Substitutions in a minibinder against a DHHA1 domain-containing protein

The target was a DHHA1 domain-containing protein from a Bacteroidales bacterium: MGMALNERMTVLSELRTAYISLTKKDLTDFNHVKGDTEGFVNLPLSIKGINFSVLFIEKDNFVKLSFRSRGRFPVNEFASKYFAGGGHRNASGGESYDTLENTIKYFLKVLEENADRLKNVF

The starting design was a 68-residue minibinder: SLLVDAAKEFHKQTSNILDDLDNGKKVDKDNGDPPFFFDPDATPEEIRKKAERMRDFAKRFLEELANQ

The two are predicted to dock like this:
Amino acid sequence: MGMALNERMTVLSELRTAYISLTKKDLTDFNHVKGDTEGFVNLPLSIKGINFSVLFIEKDNFVKLSFRSRGRFPVNEFASKYFAGGGHRNASGGESYDTLENTIKYFLKVLEENADRLKNVF
Amino acid sequence: SLLVDAAKEFHKQTSNILDDLDNGKKVDKDNGDPPFFFDPDATPEEIRKKAERMRDFAKRFLEELANQ
Repeated sequence: MGMALNERMTVLSELRTAYISLTKKDLTDFNHVKGDTEGFVNLPLSIKGINFSVLFIEKDNFVKLSFRSRGRFPVNEFASKYFAGGGHRNASGGESYDTLENTIKYFLKVLEENADRLKNVF
Repeated sequence: SLLVDAAKEFHKQTSNILDDLDNGKKVDKDNGDPPFFFDPDATPEEIRKKAERMRDFAKRFLEELANQ
């Protein structure tokens, strides 16, 4: 499990962002260890300089997203605007009715649109 | 690796939260940002249970890496 996670994490240091993507196959292995999704989404926030963490989970017909942040970046607003979601300022969720690959591509596009706010260190 | 270093830091931070709770301490602002979100209204017991899950996650992850 640890090796698969190493291969599934991307760090975007300029945007203070890291994300992890899990395929359906990863979830099959993952389903034998309950509670690990909360760990996967929070762990990247322990990387120095990272303030925004996203977990993509491939489901049969959509992608489920979990968002976590440190500081003032409001992940609930991000989730609401782009991913049909919501939640708390520092912890939110969303959904994408597209492939995992296309969901990540769209995420990267909208992430760049938020670059100034992501670089803010308030 | 960055991931291994992050997992070690996550384990340390979650362990520190549990130690603080065992000693009757509130979460110390000087520990930096918390390593995970918790509801501002969360009770000490709710914080403890979440911190235990997160520490156990980090421990299992680090042990898996050590066995490779």

Its first helix laid Leu3, Ala6 and Phe10 along target Met9, Leu43 and Ile47. Its second set Phe57 and Phe61 against a patch including target Leu5, Gly39, Phe40 and Leu43, while Lys50 and Arg60 paired with target Glu38 and Asp36. The connecting loop reached target Asn42 and His88. All structures and binding outcomes here were computed, with no experimental measurements behind them. Each round modified the current lead, initially this design.

Round 1. Ala6Trp/Glu64Tyr replaced an alanine resting on target Ser46 and Ile47 and a glutamate grazing target Met1 and Gly2. In this binder, the pair sharply reduced predicted binding and was dropped. Trp6 met target Met9, Leu43 and Ile47, and Tyr64 met Met1. The bulky indole may have crowded the helix, though this round alone could not assign blame.

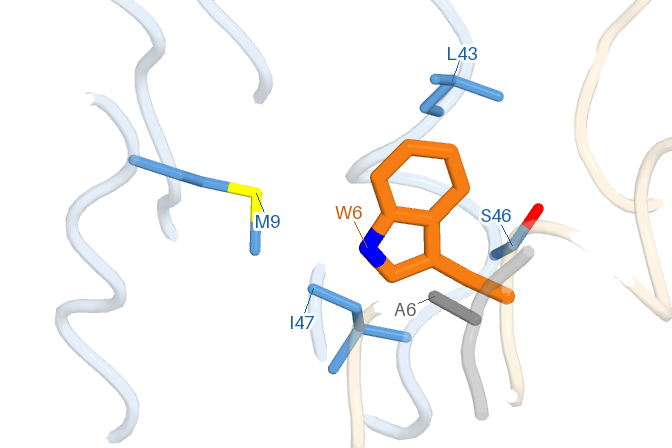
Ala6Trp near target Met9, Leu43, Ser46 and Ile47, with the old side chain gray, the new one orange and target residues blue. Only one of the repeated predictions is pictured each time, with dashes for its possible hydrogen bonds; the text follows the consensus of the predictions, so the two can differ.

Round 2. Phe10Leu/Glu64Ala changed the ring lying on target Asn42 and Leu43, plus the same peripheral glutamate. The binder was predicted to be neither tighter nor looser, so the lead stayed. Leu10 kept only Leu43, and Ala64 made no lasting contact. Neither old side chain seemed essential.

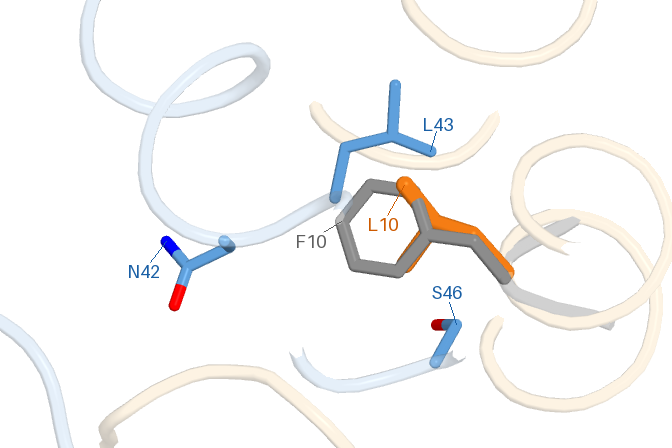
Phe10Leu beside target Asn42, Leu43 and Ser46.

Round 3. Phe10Met altered that ring's position over target Asn42 and Leu43 alone. Given this substitution, the binder was expected to bind no differently, and it was not kept. Met10 retained both partners, suggesting that a flexible hydrophobic chain could stand in for the ring.

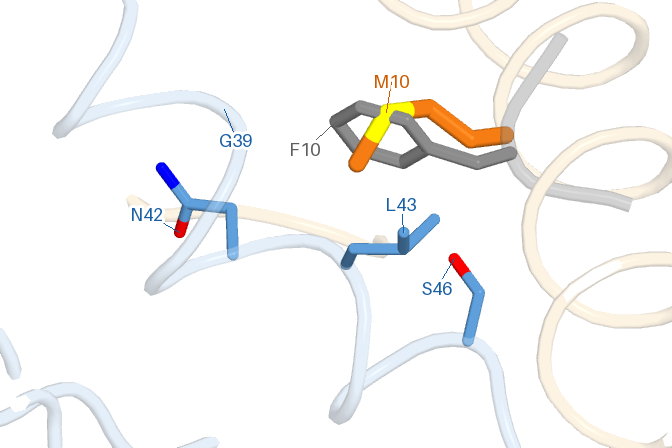
Phe10Met among target Gly39, Asn42, Leu43 and Ser46.

Round 4. Phe57Arg replaced the ring seated on target Asp36, Gly39, Phe40 and Leu43. In predicted binding, this made the design far inferior to the current lead. The complex could not be modelled reliably. Burying a charge in this mostly nonpolar site was probably too costly, even with Asp36 nearby.

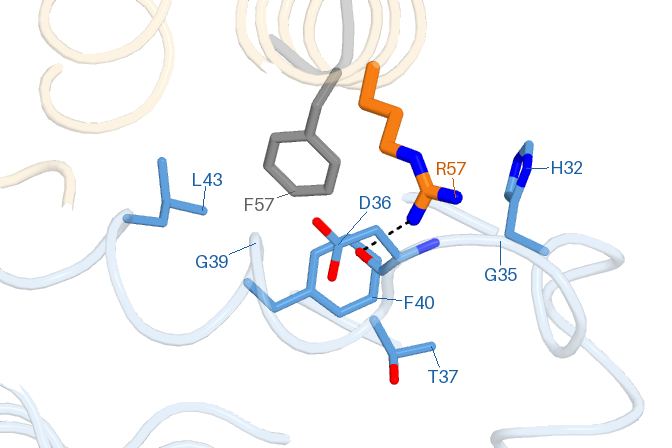
Phe57Arg near target Asp36, Gly39, Phe40 and Leu43.

Round 5. Leu2Tyr/Pro35Ala changed residues that only brushed the target, the first at Ile47 and the second at Asn42 and Ser46. Computed binding stayed level, and neither was retained. Tyr2 lay on target Val11 and Ile47 while Ala35 lost touch, so the changes were either minor or offsetting.

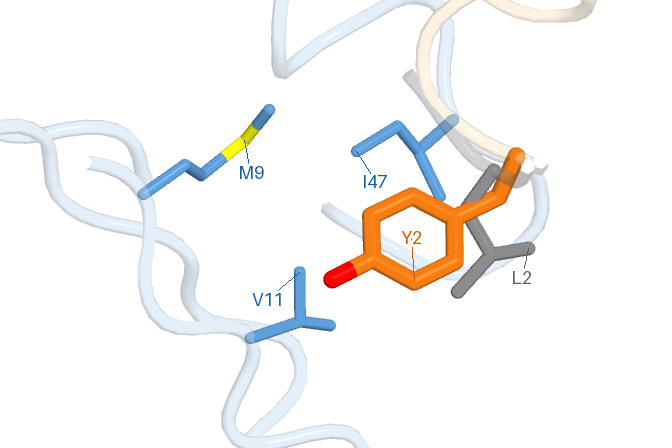
Leu2Tyr beside target Met9, Val11 and Ile47.

Round 6. Glu64Tyr, now alone, replaced the glutamate skimming target Met1 and Gly2. The modelled interaction was reinforced, and this became the current lead. Tyr64 settled on target Leu5 and Phe30, and binder Phe61 gained target Phe30 and Phe40. The new ring probably extended the hydrophobic cluster. This also pointed to Ala6Trp as the problem in round 1.

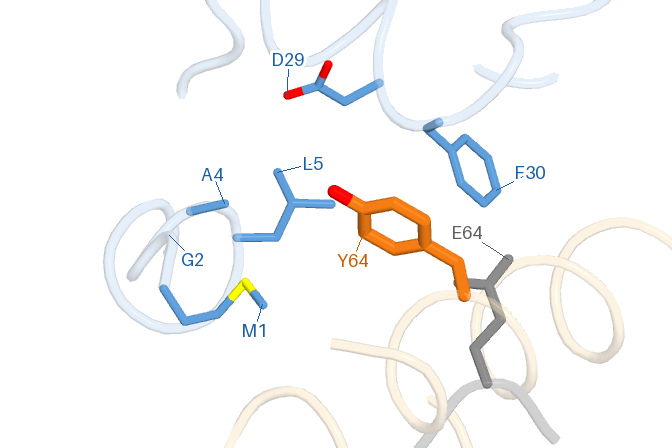
Glu64Tyr near target Met1, Leu5, Asp29 and Phe30.

Round 7. Glu9Lys reversed the charge of a residue leaning on target Ser46. It did not alter predicted binding and was left out. Lys9 kept that contact and hydrogen-bonded to the serine's backbone, but a bond that competes with water often yields little.

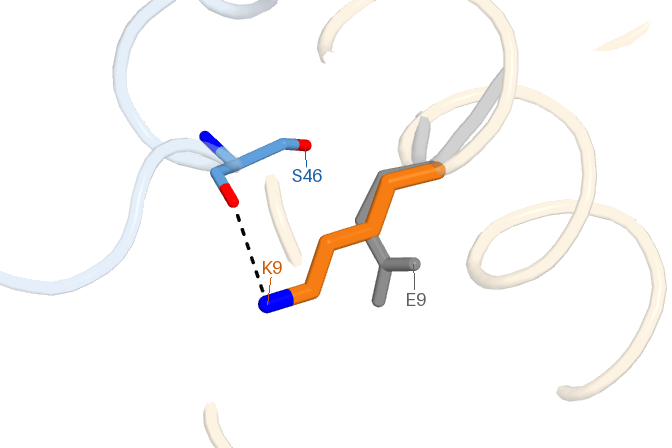
Glu9Lys next to target Ser46.

Round 8. Ala7Glu/Phe61Lys replaced an alanine at the fringe of target Leu43 and a ring nestled among target Leu5, Phe30, Phe40 and Leu43. The pair likely made a much looser binder than the current lead. No dependable pose emerged. Lysine in that oily pocket was the natural suspect, although Glu7 could have contributed.

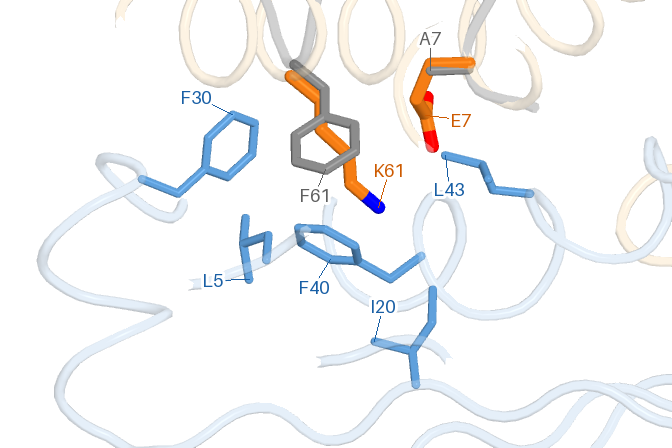
Phe61Lys, from the variant also carrying Ala7Glu, laid onto the earlier design's pose near target Leu5, Phe30, Phe40 and Leu43.

Round 9. Pro34Ser changed a loop residue whose backbone hydrogen-bonded to target Arg70. The binder was predicted to bind about as well, so proline stayed. Ser34 made the same bond, which presumably depended little on the side chain.

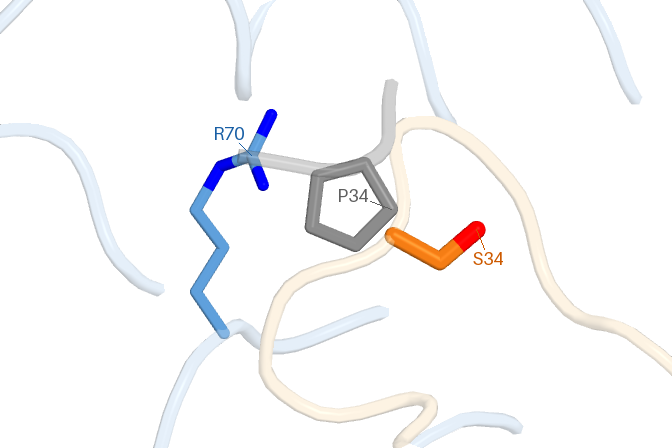
Pro34Ser beside target Arg70.

Round 10. Phe57Tyr added a hydroxyl to the ring lying on target Phe30, Asp36, Gly39, Phe40 and Leu43. For predicted binding, this left the design far below the current lead. Tyr57 lost Asp36 and Leu43, and binder Arg60 lost its salt bridge to target Asp36. As with arginine, the site seemed unable to accommodate a longer, polar-tipped side chain.

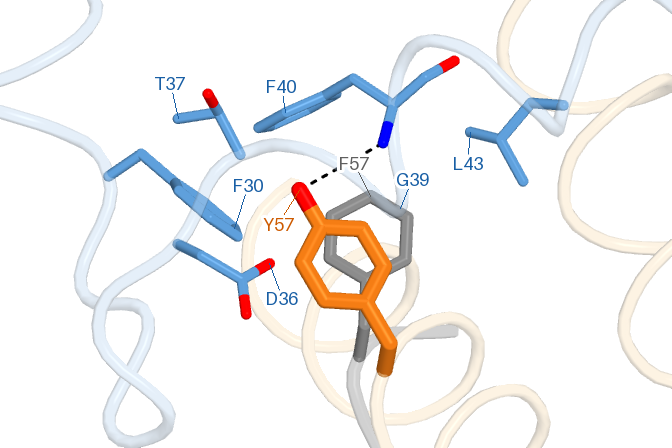
Phe57Tyr among target Phe30, Asp36, Gly39, Phe40 and Leu43.

Round 11. Phe10Trp enlarged the ring over target Asn42 and Leu43. Computed binding dropped steeply, and the lead stood. Trp10 also reached target Gly39, which binder Met54 no longer touched. Since leucine and methionine had been tolerated, excess bulk was the likely cause.

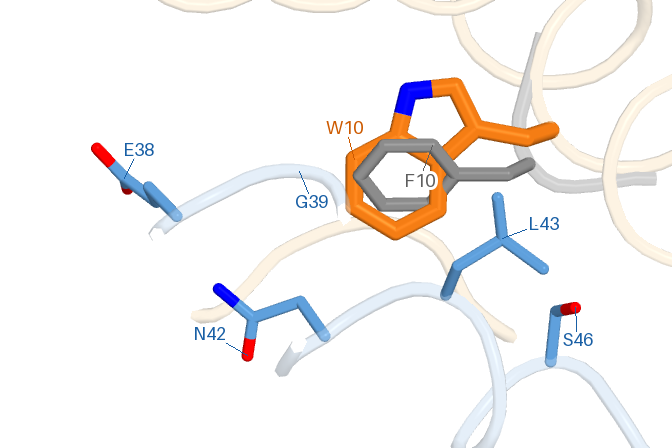
Phe10Trp near target Glu38, Gly39, Asn42 and Leu43.

Round 12. Tyr64Asn removed the ring covering target Leu5 and Phe30. The predicted interaction was undermined, so tyrosine stayed. Asn64 reached only target Met1, and binder Phe61 lost target Phe30. Like glutamate and alanine, asparagine apparently could not cover that hydrophobic edge.

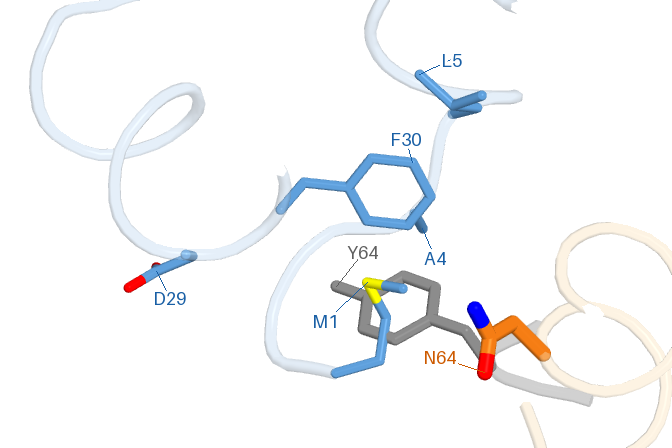
Tyr64Asn near target Met1, Leu5, Asp29 and Phe30.

Round 13. Phe10Ile/Met54Arg replaced the ring on target Asn42 and Leu43 and the methionine on target Glu38 and Gly39. Together they greatly reduced predicted binding and were discarded. Ile10 held only Leu43, and Arg54 traded packing for a salt bridge with Glu38. Leucine had tolerably lost the same contact, which cast suspicion on Arg54, but isoleucine's branching near the backbone could also have mattered.

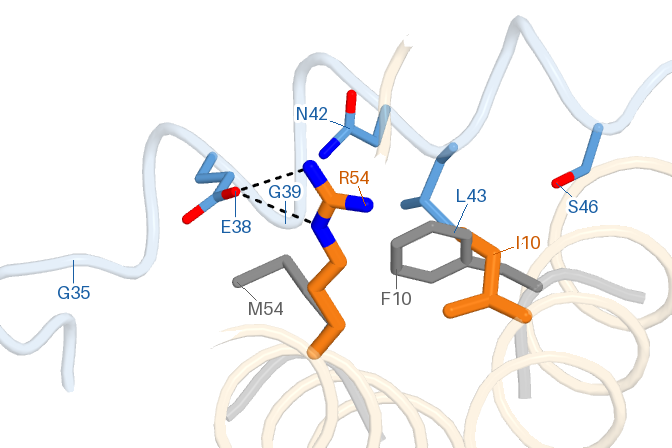
Phe10Ile/Met54Arg near target Glu38, Gly39, Asn42 and Leu43.

Round 14. Asp30Asn/Phe37Pro changed a loop aspartate with no stable target contact and a ring against target His88, Asn90 and Ala91. The result was predicted to be a much tighter binder and became the current lead. Asn30 remained out of contact, while Pro37 sat on target Arg68 and Asn90. Binder Pro35 gained target Leu45, and binder Gln13 bonded to the backbone of target Ser46. A better-seated loop was plausible, but neither substitution was tested alone.

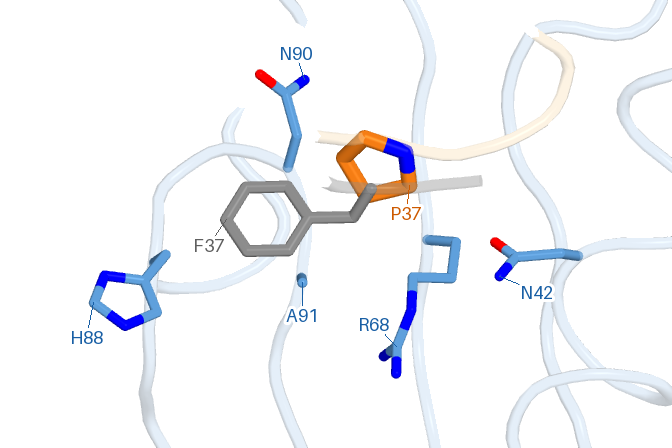
Phe37Pro near target Arg68, His88, Asn90 and Ala91.

Round 15. Leu3Val/Pro37Ser replaced a leucine on target Leu5, Asn6 and Met9 and the proline on target Arg68 and Asn90. With both, the binder was expected to bind far worse, and they were rejected. Val3 lost Leu5, Ser37 merely grazed target Glu38, and binder Asp33 lost its salt bridge to target Arg70. Shorter reach, a slacker loop or both could have been responsible.

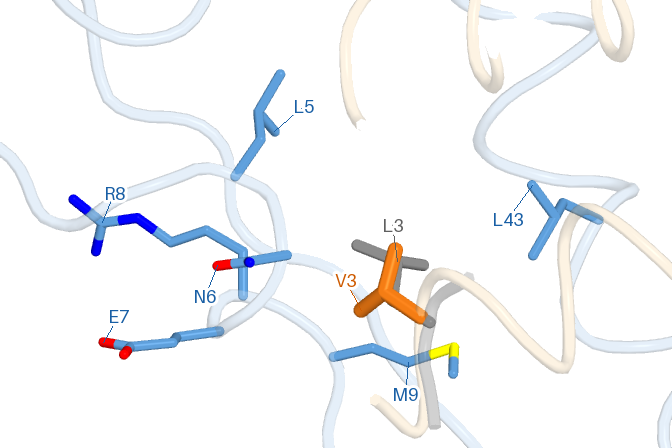
Leu3Val beside target Leu5, Asn6, Met9 and Leu43.

Round 16. Phe61Gly removed the side chain held by target Leu5, Phe30, Phe40 and Leu43. Its predicted binding was far inferior to the current lead's. Gly61 made no persistent contact, probably leaving a cavity, and glycine also tends to destabilize helices.

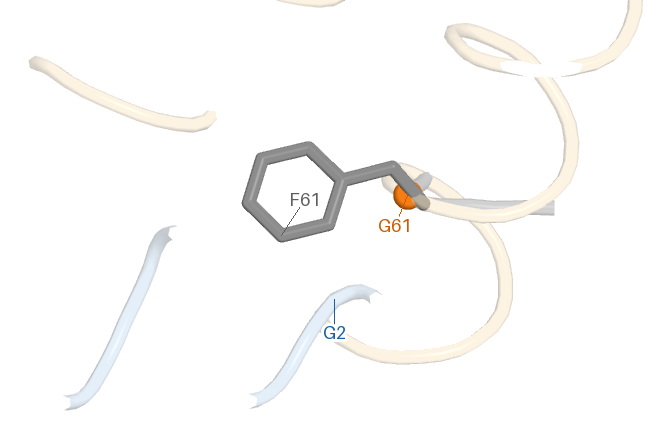
Phe61Gly with target Gly2, the old binder laid onto the new pose.

Round 17. Gln13Lys/Arg60Lys replaced the glutamine bonded to the backbone of target Ser46 and the arginine paired with target Asp36. Modelled binding fell, and the lead was unchanged. Lys60 kept the salt bridge and added contacts with target Phe30 and Asn31. Lys13 lost its bond and sat near positively charged target Arg70, making it the likelier, though unproven, cause.

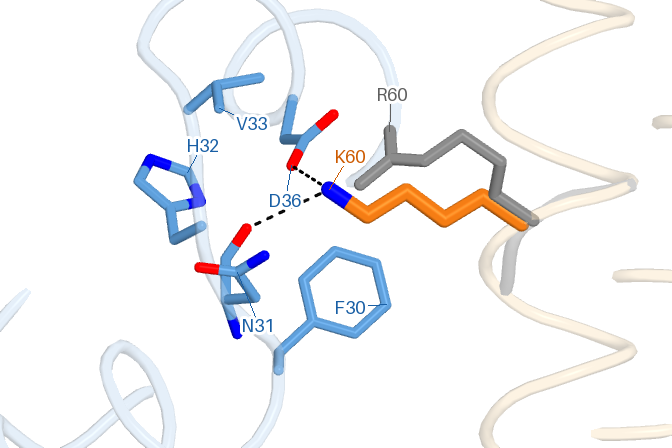
Arg60Lys near target Phe30, Asn31, Val33 and Asp36.

Round 18. Phe61Tyr put a hydroxyl on the ring among target Leu5, Phe30, Phe40 and Leu43. The predicted interaction was severely undermined, and phenylalanine stayed. Both Tyr61 and binder Tyr64 lost target Leu5. Taken with lysine and glycine, this suggested a pocket needing a full, entirely nonpolar occupant.

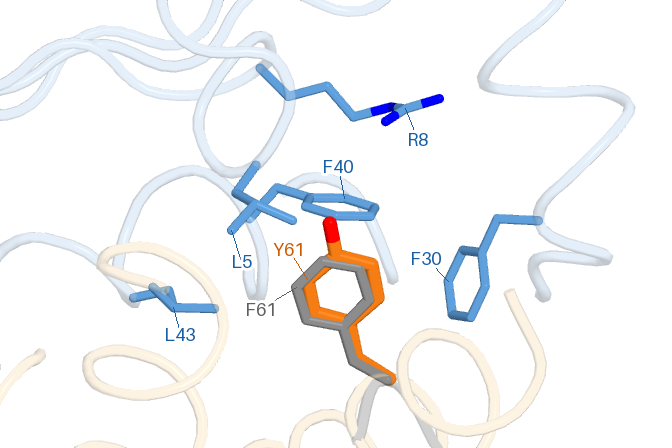
Phe61Tyr among target Leu5, Phe30, Phe40 and Leu43.

The best design came from round 14 and carried Asp30Asn/Phe37Pro/Glu64Tyr: SLLVDAAKEFHKQTSNILDDLDNGKKVDKNNGDPPFPFDPDATPEEIRKKAERMRDFAKRFLEYLANQ

It had a confidently modelled interface and was predicted to bind far better than the starting design.

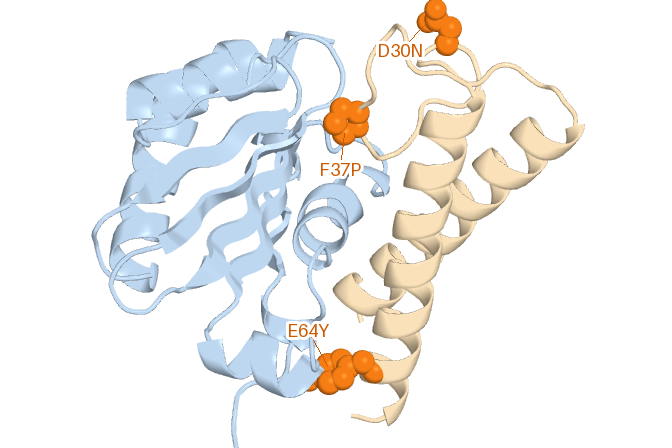
The final complex, with the target pale blue, the binder pale orange and side chains differing from the start as orange spheres.

The predictions favored phenylalanine at binder positions 57 and 61, filling the patch around target Leu5, Phe30, Gly39 and Phe40, with Tyr64 covering its edge. Even an added hydroxyl at 57 or 61 was heavily penalized. Along the first helix, they favored a small residue at 6 and a moderately sized hydrophobic one at 10, over target Leu43, and disfavored tryptophan at both.

On evidence from paired substitutions, they also favored Asn30 with Pro37 in the loop, and keeping Leu3, Gln13 and Met54. Salt bridges framed the final interface, from binder Lys50 and Arg53 to target Glu38, Arg60 to target Asp36, and Asp33 to target Arg70. The things to avoid were charges or cavities in the hydrophobic center, oversized side chains on the first helix and, less certainly, positive charge near target Arg70.